Side-chain replacements in a minibinder against a streptococcal cell surface protein

The target was a cell surface protein from Streptococcus, possibly a single domain of it, with the sequence: MKHCEAIVLPDTVRYIGKGAFAIDNKLKYVHFGKSIETVEDDVFNSDSSLESVVFPEGTKSIGTLVFWGTSSIKSITIPASVTEITEYFYFVDNCNPDVEIHTPKGSKAEEVAKAMQLKVVND

The starting design was a 64-residue minibinder: MLEIEIEPLGKGSFNVYFEGKEKYFKNLKKLRKFVAKFDKKLAEKIEELVDKFGTPMAVYVEDQ

Here is the predicted structure of the unmutated complex.
Amino acid sequence: MKHCEAIVLPDTVRYIGKGAFAIDNKLKYVHFGKSIETVEDDVFNSDSSLESVVFPEGTKSIGTLVFWGTSSIKSITIPASVTEITEYFYFVDNCNPDVEIHTPKGSKAEEVAKAMQLKVVND
Amino acid sequence: MLEIEIEPLGKGSFNVYFEGKEKYFKNLKKLRKFVAKFDKKLAEKIEELVDKFGTPMAVYVEDQ
């Protein structure tokens, strides 16, 4: 884990506990399994090399401070299935202010990202 | 969950760290067989994931 730049989770995982991959300073990429539902608080907290995260369809909840300190993040994809997300998932002051939030038009994530004045890409 | 650390070595071979031991796999076919012992669906994706990331990766599989 300490030397790995990517993590790959199995399709059986529905739940990622608080801070599970926090402070992984070489982590660049994450592959979630197809059954993920909940990503709790702080999961990627302080992952300063993290470049992108794609939450798959079926994800319901993204916790607070999940992306706190992700200074290299370029894009976060959040599907319409995510209905539990607040403005505290991301902190512009210690993250990339030019991050692209990829999310469908009308999604909860679009509403939250626009309230935070983040760049939204509807694809 | 069990962690399998897969390190591409170039020329299509891999070093794998599992349960405190290091194993060498000369090609993707051998690596896929190893992963399939734990998760057949993941083993089917392993080529795509290796190509996509191209870097040492921590792959997680369920305990038996």

The site lay near the N-terminus of the target chain. Binder residues Pro56, Ala58 and Tyr60, in and just before the fourth strand, made backbone hydrogen bonds with target Glu5, Ala6 and Val8. Alongside them, the binder's second helix covered target Ala6, Val8, Tyr29 and His31.

All structures and binding effects described here were computed rather than measured, and may be mistaken. Each mutant was made from, and compared with, the best design up to that point, called the parent sequence.

(1) E44N replaced a glutamate in the binder's second helix that had no persistent contact with the target. Incorporating it was predicted to leave affinity about the same. Asn44 did not engage the target either, which probably explained the tolerance, although binder Tyr60 lost its contact with target Phe21. The replacement was not kept.

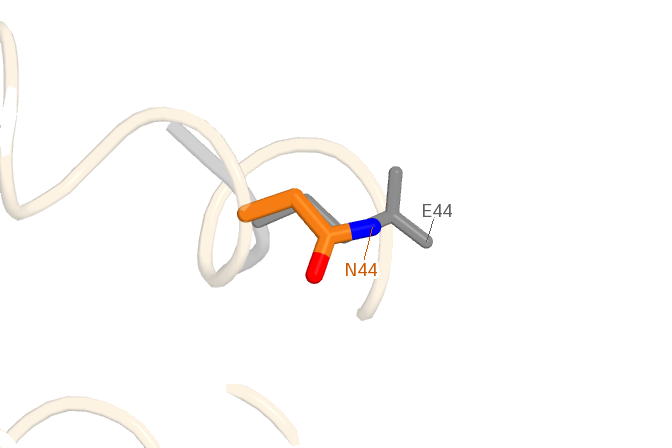
E44N, with the old side chain gray and the new one orange; target residues, blue in the close-ups, were too distant to be drawn here. Each close-up shows one of several predicted models, with close polar atoms joined by dashes; the text goes by what most predictions agree on, which may be fewer bonds.

(2) L42M altered a leucine of the same helix that only grazed target Val8. Its computed effect was to leave binding much as it was. Met42 rested against target Val8 and Pro10, and binder Pro56 gained a backbone hydrogen bond to target Ala6, while binder Tyr60 again left target Phe21. These shifts apparently offered no net advantage, and the parent sequence stood.

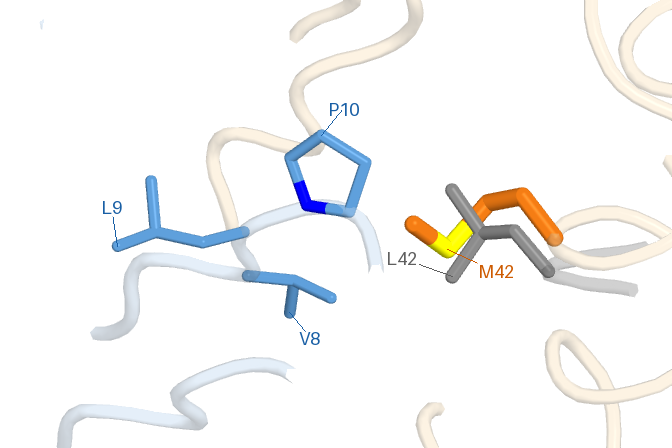
L42M beside target Val8, Leu9 and Pro10.

(3) M57Y placed an aromatic ring in the binder's fourth strand, where methionine had lain against target Ala6. Taken on its own, it strongly disfavored predicted binding. No reliable bound arrangement emerged, so new contacts could not be assigned. A rigid ring may have fitted poorly beside the paired strands, and Met57 was retained.

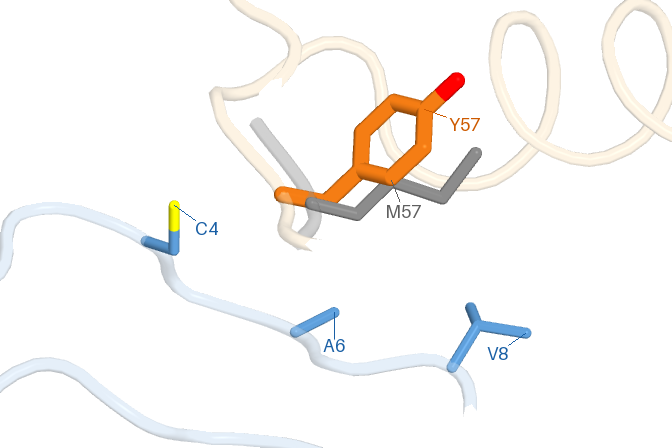
M57Y with target Cys4, Ala6 and Val8.

(4) M57I exchanged the same methionine, over target Ala6, for an aliphatic residue of similar size. In the model, this left the binder worse at binding the target. Its placement was again uncertain, and the mutant was dropped. Hydrophobicity alone seemed insufficient here, perhaps because isoleucine branches next to the backbone and lacks methionine's reach.

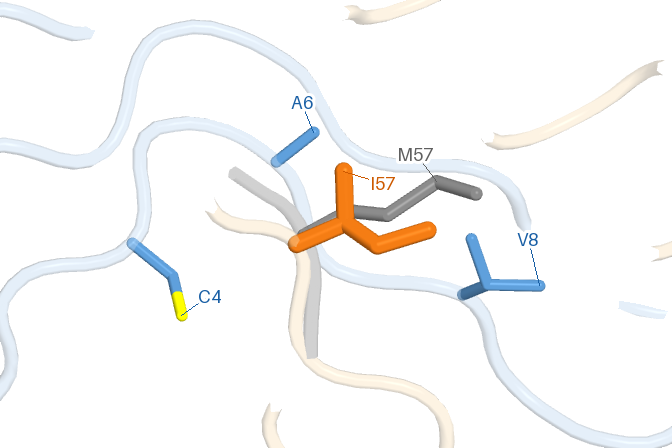
M57I with target Cys4, Ala6 and Val8.

(5) M57R changed the binder by putting a long, positively charged side chain at that contact with target Ala6. What followed was a large predicted impairment, with no dependable structure for the complex. Arginine is flexible, like methionine, but its charge was probably costly to bury against a nonpolar surface. Met57 stayed.

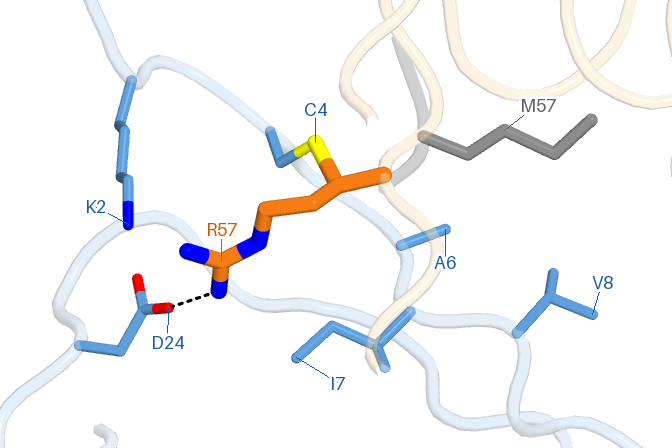
M57R among target Lys2, Cys4, Ala6, Ile7, Val8 and Asp24.

(6) L28I affected a residue in the binder's first helix that made no lasting contact with the target. Carrying it, the binder was predicted to bind better than the parent sequence, which it therefore succeeded. Ile28 also stayed clear of the target. Elsewhere, binder Thr55 met target Tyr29, binder Pro56 gained a backbone hydrogen bond to target Ala6, and binder Tyr60 left target Phe21. A subtle adjustment of the fold was possible, but the contacts did not clearly explain the gain, since the last two shifts had also accompanied L42M.

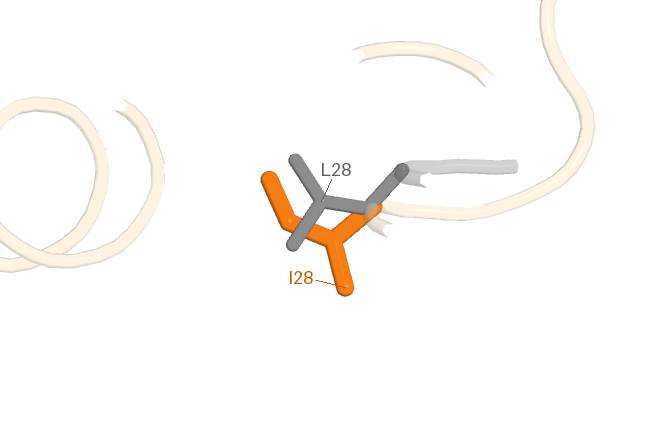
L28I, with no target residue near enough to be drawn.

(7) F53I removed a ring in the binder's second helix that had spanned target Ala6, Tyr29 and His31. Incorporating it reduced predicted affinity. Of those partners, Ile53 kept only Ala6. Binder Met1 and Leu49 also parted from target Val13 and Val8, respectively, and binder Thr55 lost its hydrogen bond to target Glu5. The broad ring seemed to cover a patch that isoleucine could not, and Phe53 was retained.

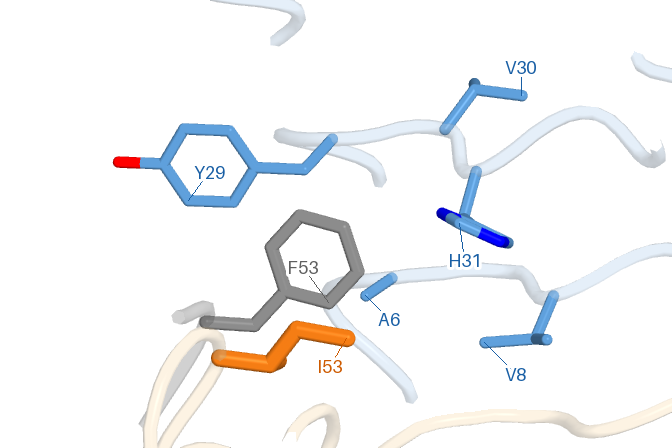
F53I with target Ala6, Val8, Tyr29, Val30 and His31.

(8) E62Y replaced a glutamate near the binder's C-terminus that touched target Thr12 and hydrogen-bonded to it. Its modelled effect was to weaken binding. Tyr62 lay against target Pro10 and Thr12 without the hydrogen bond, and binder Met1 lost contact with target Val13. The ring was apparently a poor substitute for a carboxylate beside this target loop, and it was not adopted.

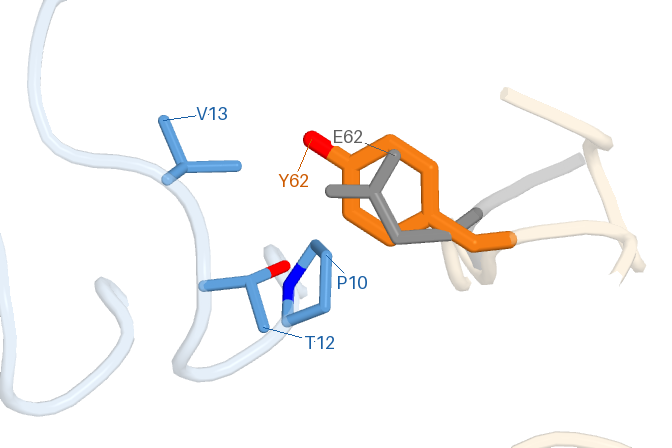
E62Y beside target Pro10, Thr12 and Val13.

(9) M57I was tried again, now with Ile28 present and binder Met57 still resting on target Ala6. As the sole replacement, it strongly disfavored computed binding, and the binder could not be placed with confidence. The new background seemed no more able to accommodate a branched residue here, so methionine remained.

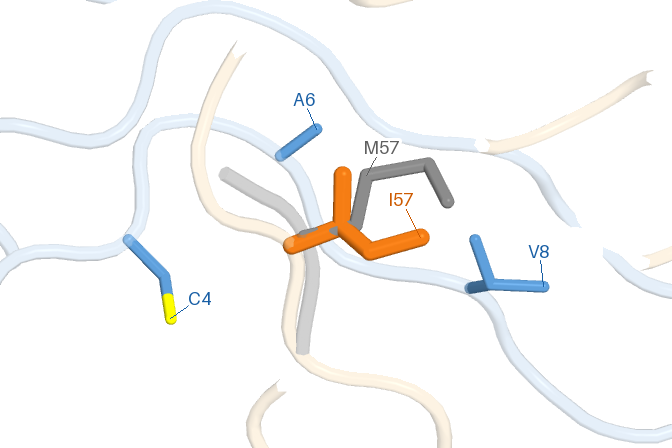
M57I shown with target Cys4, Ala6 and Val8.

(10) T55V exchanged a hydroxyl for a methyl group in the loop before the binder's fourth strand. Thr55 had touched target Glu5 and Tyr29 and hydrogen-bonded to Glu5. In the model, the replacement left the binder far better at binding, and this mutant became the parent sequence. Val55 gave up the hydrogen bond but still lay against both residues. A wholly nonpolar side chain probably suited the tyrosine ring and the aliphatic part of the glutamate, while avoiding the cost of stripping water from a hydroxyl.

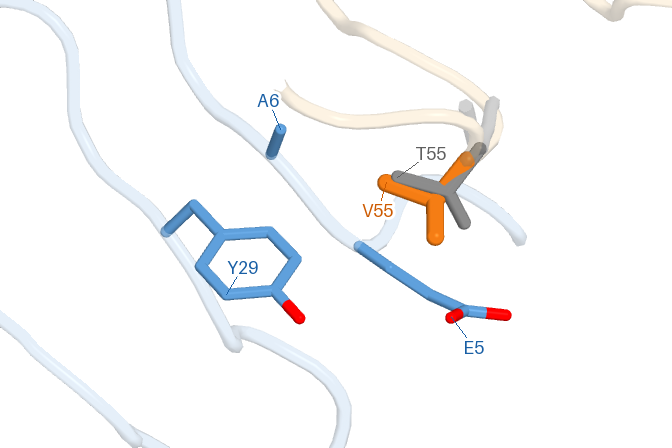
T55V with target Glu5, Ala6 and Tyr29.

(11) M57F gave the binder a phenyl ring where methionine had met target Ala6. A large loss of predicted binding followed, and the mutant was discarded. Phe57 still touched Ala6, and binder Phe53 reached target Val8. However, binder Leu49 and Phe53 both left target His31, and the salt bridge from binder Lys45 to target Asp11 broke. The ring's bulk may have displaced the second helix, in keeping with a preference for a slender residue at position 57.

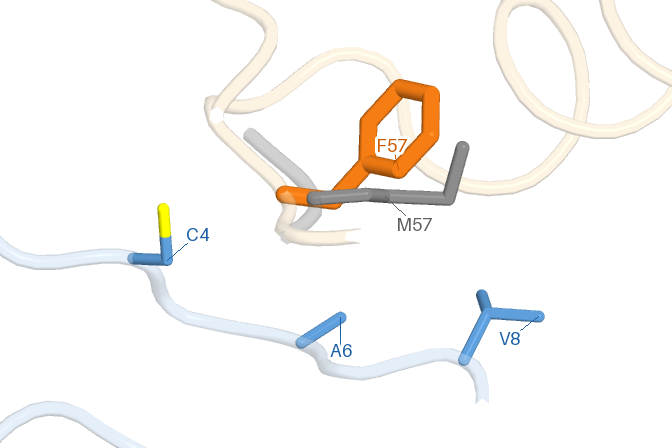
M57F with target Cys4, Ala6 and Val8.

(12) A58F enlarged a fourth-strand alanine that touched target Cys4 and made backbone hydrogen bonds with target Ala6 and Val8. Carrying it, the binder was expected to bind far worse than the parent sequence. Yet Phe58 kept those interactions and reached target Lys2, while binder Leu42 settled against target Val8. The contacts did not explain the loss, and the replacement was set aside.

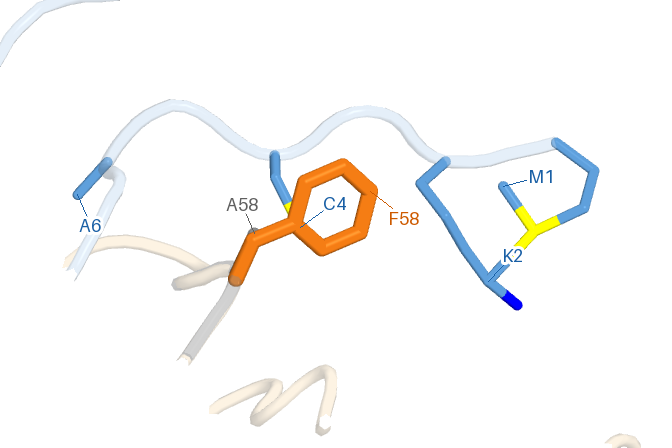
A58F with target Met1, Lys2, Cys4 and Ala6.

(13) E62Y was repeated in the Val55 background, again removing the glutamate bonded to target Thr12. Incorporating it lowered computed affinity, and Glu62 was kept. This time Tyr62 hydrogen-bonded to target Thr12 as well as touching it and Pro10. A missing hydrogen bond therefore could not explain both results; glutamate's charge or flexibility may have mattered more.

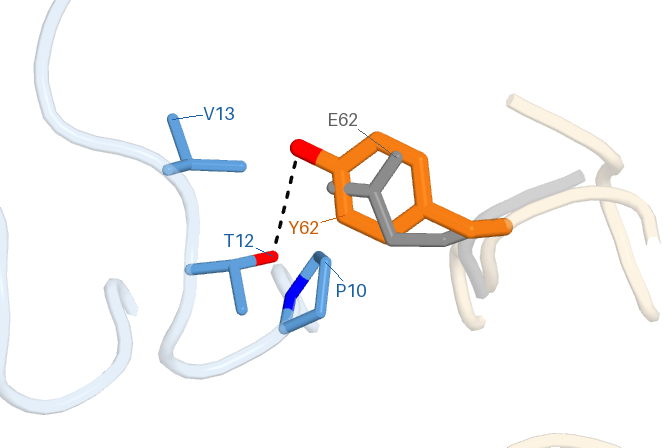
E62Y shown with target Pro10, Thr12 and Val13.

(14) K45E reversed the charge of the second-helix lysine that formed a salt bridge with target Asp11. Its predicted effect was to leave binding essentially as it was. Glu45 sat near the like-charged Asp11, and binder Lys41 came against target Lys34. The salt bridge seemed to contribute little, as is common for ion pairs exposed to water. The parent sequence was unchanged.

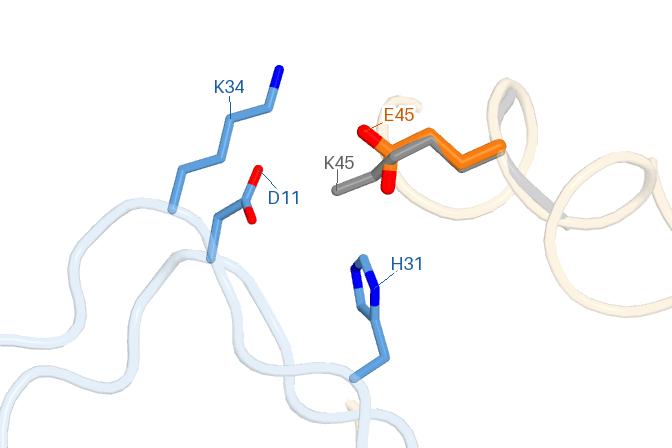
K45E with target Asp11, His31 and Lys34.

(15) K45R preserved the positive charge of that same partner of target Asp11. Taken alone, it appeared in the model to disfavor binding, and it was not kept. Arg45 hydrogen-bonded to target His31 instead of pairing with Asp11. Because K45E had lost the bridge without penalty, a likelier cause was the bulky guanidinium group intruding beside His31, where binder Leu49 and Phe53 rested.

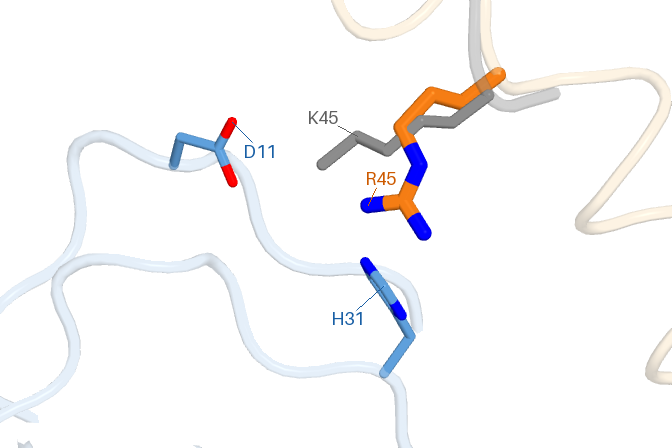
K45R with target Asp11 and His31.

(16) V55S introduced a small polar residue where the binder's valine lay against target Glu5 and Tyr29. The computed consequence was a severe impairment of binding. Ser55 touched Glu5 and restored the hydrogen bond to it, but no longer reached Tyr29. Together with the threonine result, this suggested that nonpolar contact with the ring outweighed the hydrogen bond. Val55 was retained.

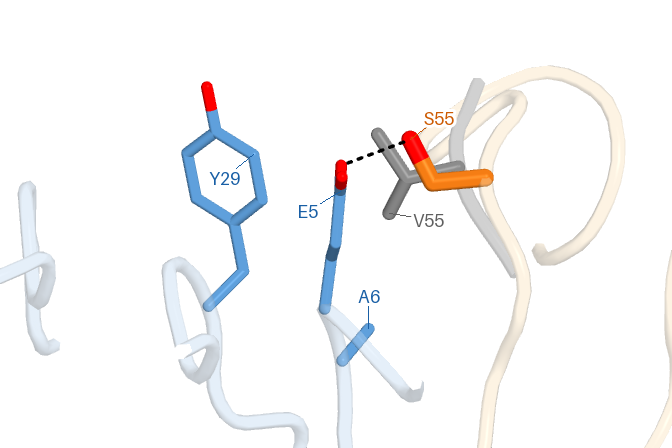
V55S with target Glu5, Ala6 and Tyr29.

(17) K41T+A58D altered both a second-helix lysine that merely brushed target Asp11 and the strand alanine lying on target Cys4. Carrying the pair, the binder was predicted to bind better than the parent sequence, and both were carried forward. Thr41 remained marginal to the interface, whereas Asp58 kept alanine's interactions and added a salt bridge to target Lys2. Binder Leu42 and Met57 also closed onto target Val8. The new ion pair was a plausible cause, as was removing a positive charge that had initially lain near target Lys34, but neither replacement was tested alone.

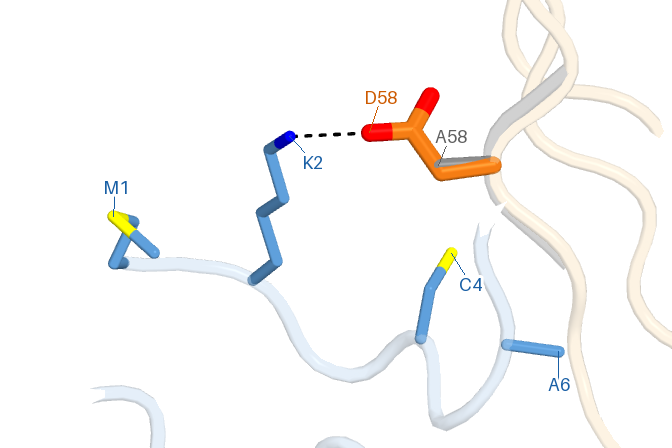
A58D with target Met1, Lys2, Cys4 and Ala6.

(18) V59K put a charge in place of a fourth-strand valine that rested on target Val8. In the model, it left the binder far worse at binding, with no trustworthy bound position from which to read contacts. Lysine probably disrupted nonpolar packing at the interface or within the binder itself, and Val59 stayed.

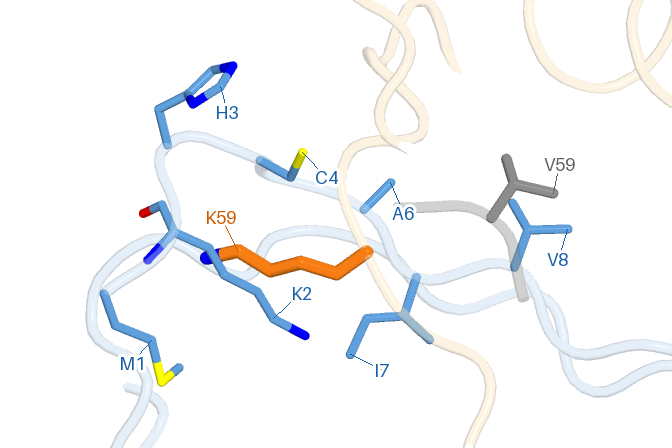
V59K laid onto the earlier design's pose, with target residues including Cys4, Ala6, Ile7 and Val8.

The best design, L28I+K41T+T55V+A58D, had a confidently modelled interface and was predicted to bind far better than the starting design. Its sequence was: MLEIEIEPLGKGSFNVYFEGKEKYFKNIKKLRKFVAKFDKTLAEKIEELVDKFGVPMDVYVEDQ

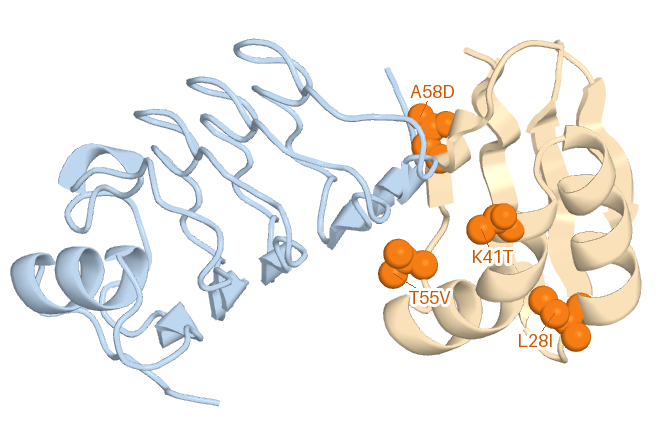
The final complex, with the target pale blue, the binder pale orange and the side chains that differ from the start as orange spheres.

Against this target, the predictions favored a binder that paired its backbone at positions 56, 58 and 60 with target Glu5, Ala6 and Val8, and flanked that pairing with closely fitted nonpolar side chains. They preferred a slender methionine at binder position 57 over target Ala6 and Val8, valine at 59 on Val8, an aromatic ring at 53 across Ala6, Tyr29 and His31, and valine at 55 against Tyr29. Toward the edges they favored glutamate at 62 beside target Thr12 and, in combination with binder Thr41, aspartate at 58 beside target Lys2. Isoleucine was preferred at 28, away from the interface. The choices to avoid, by the same predictions, were rings, branching or positive charge at 57, lysine at 59, a smaller aliphatic residue at 53, hydroxyl groups at 55, aromatic rings at 58 and 62, and arginine at 45.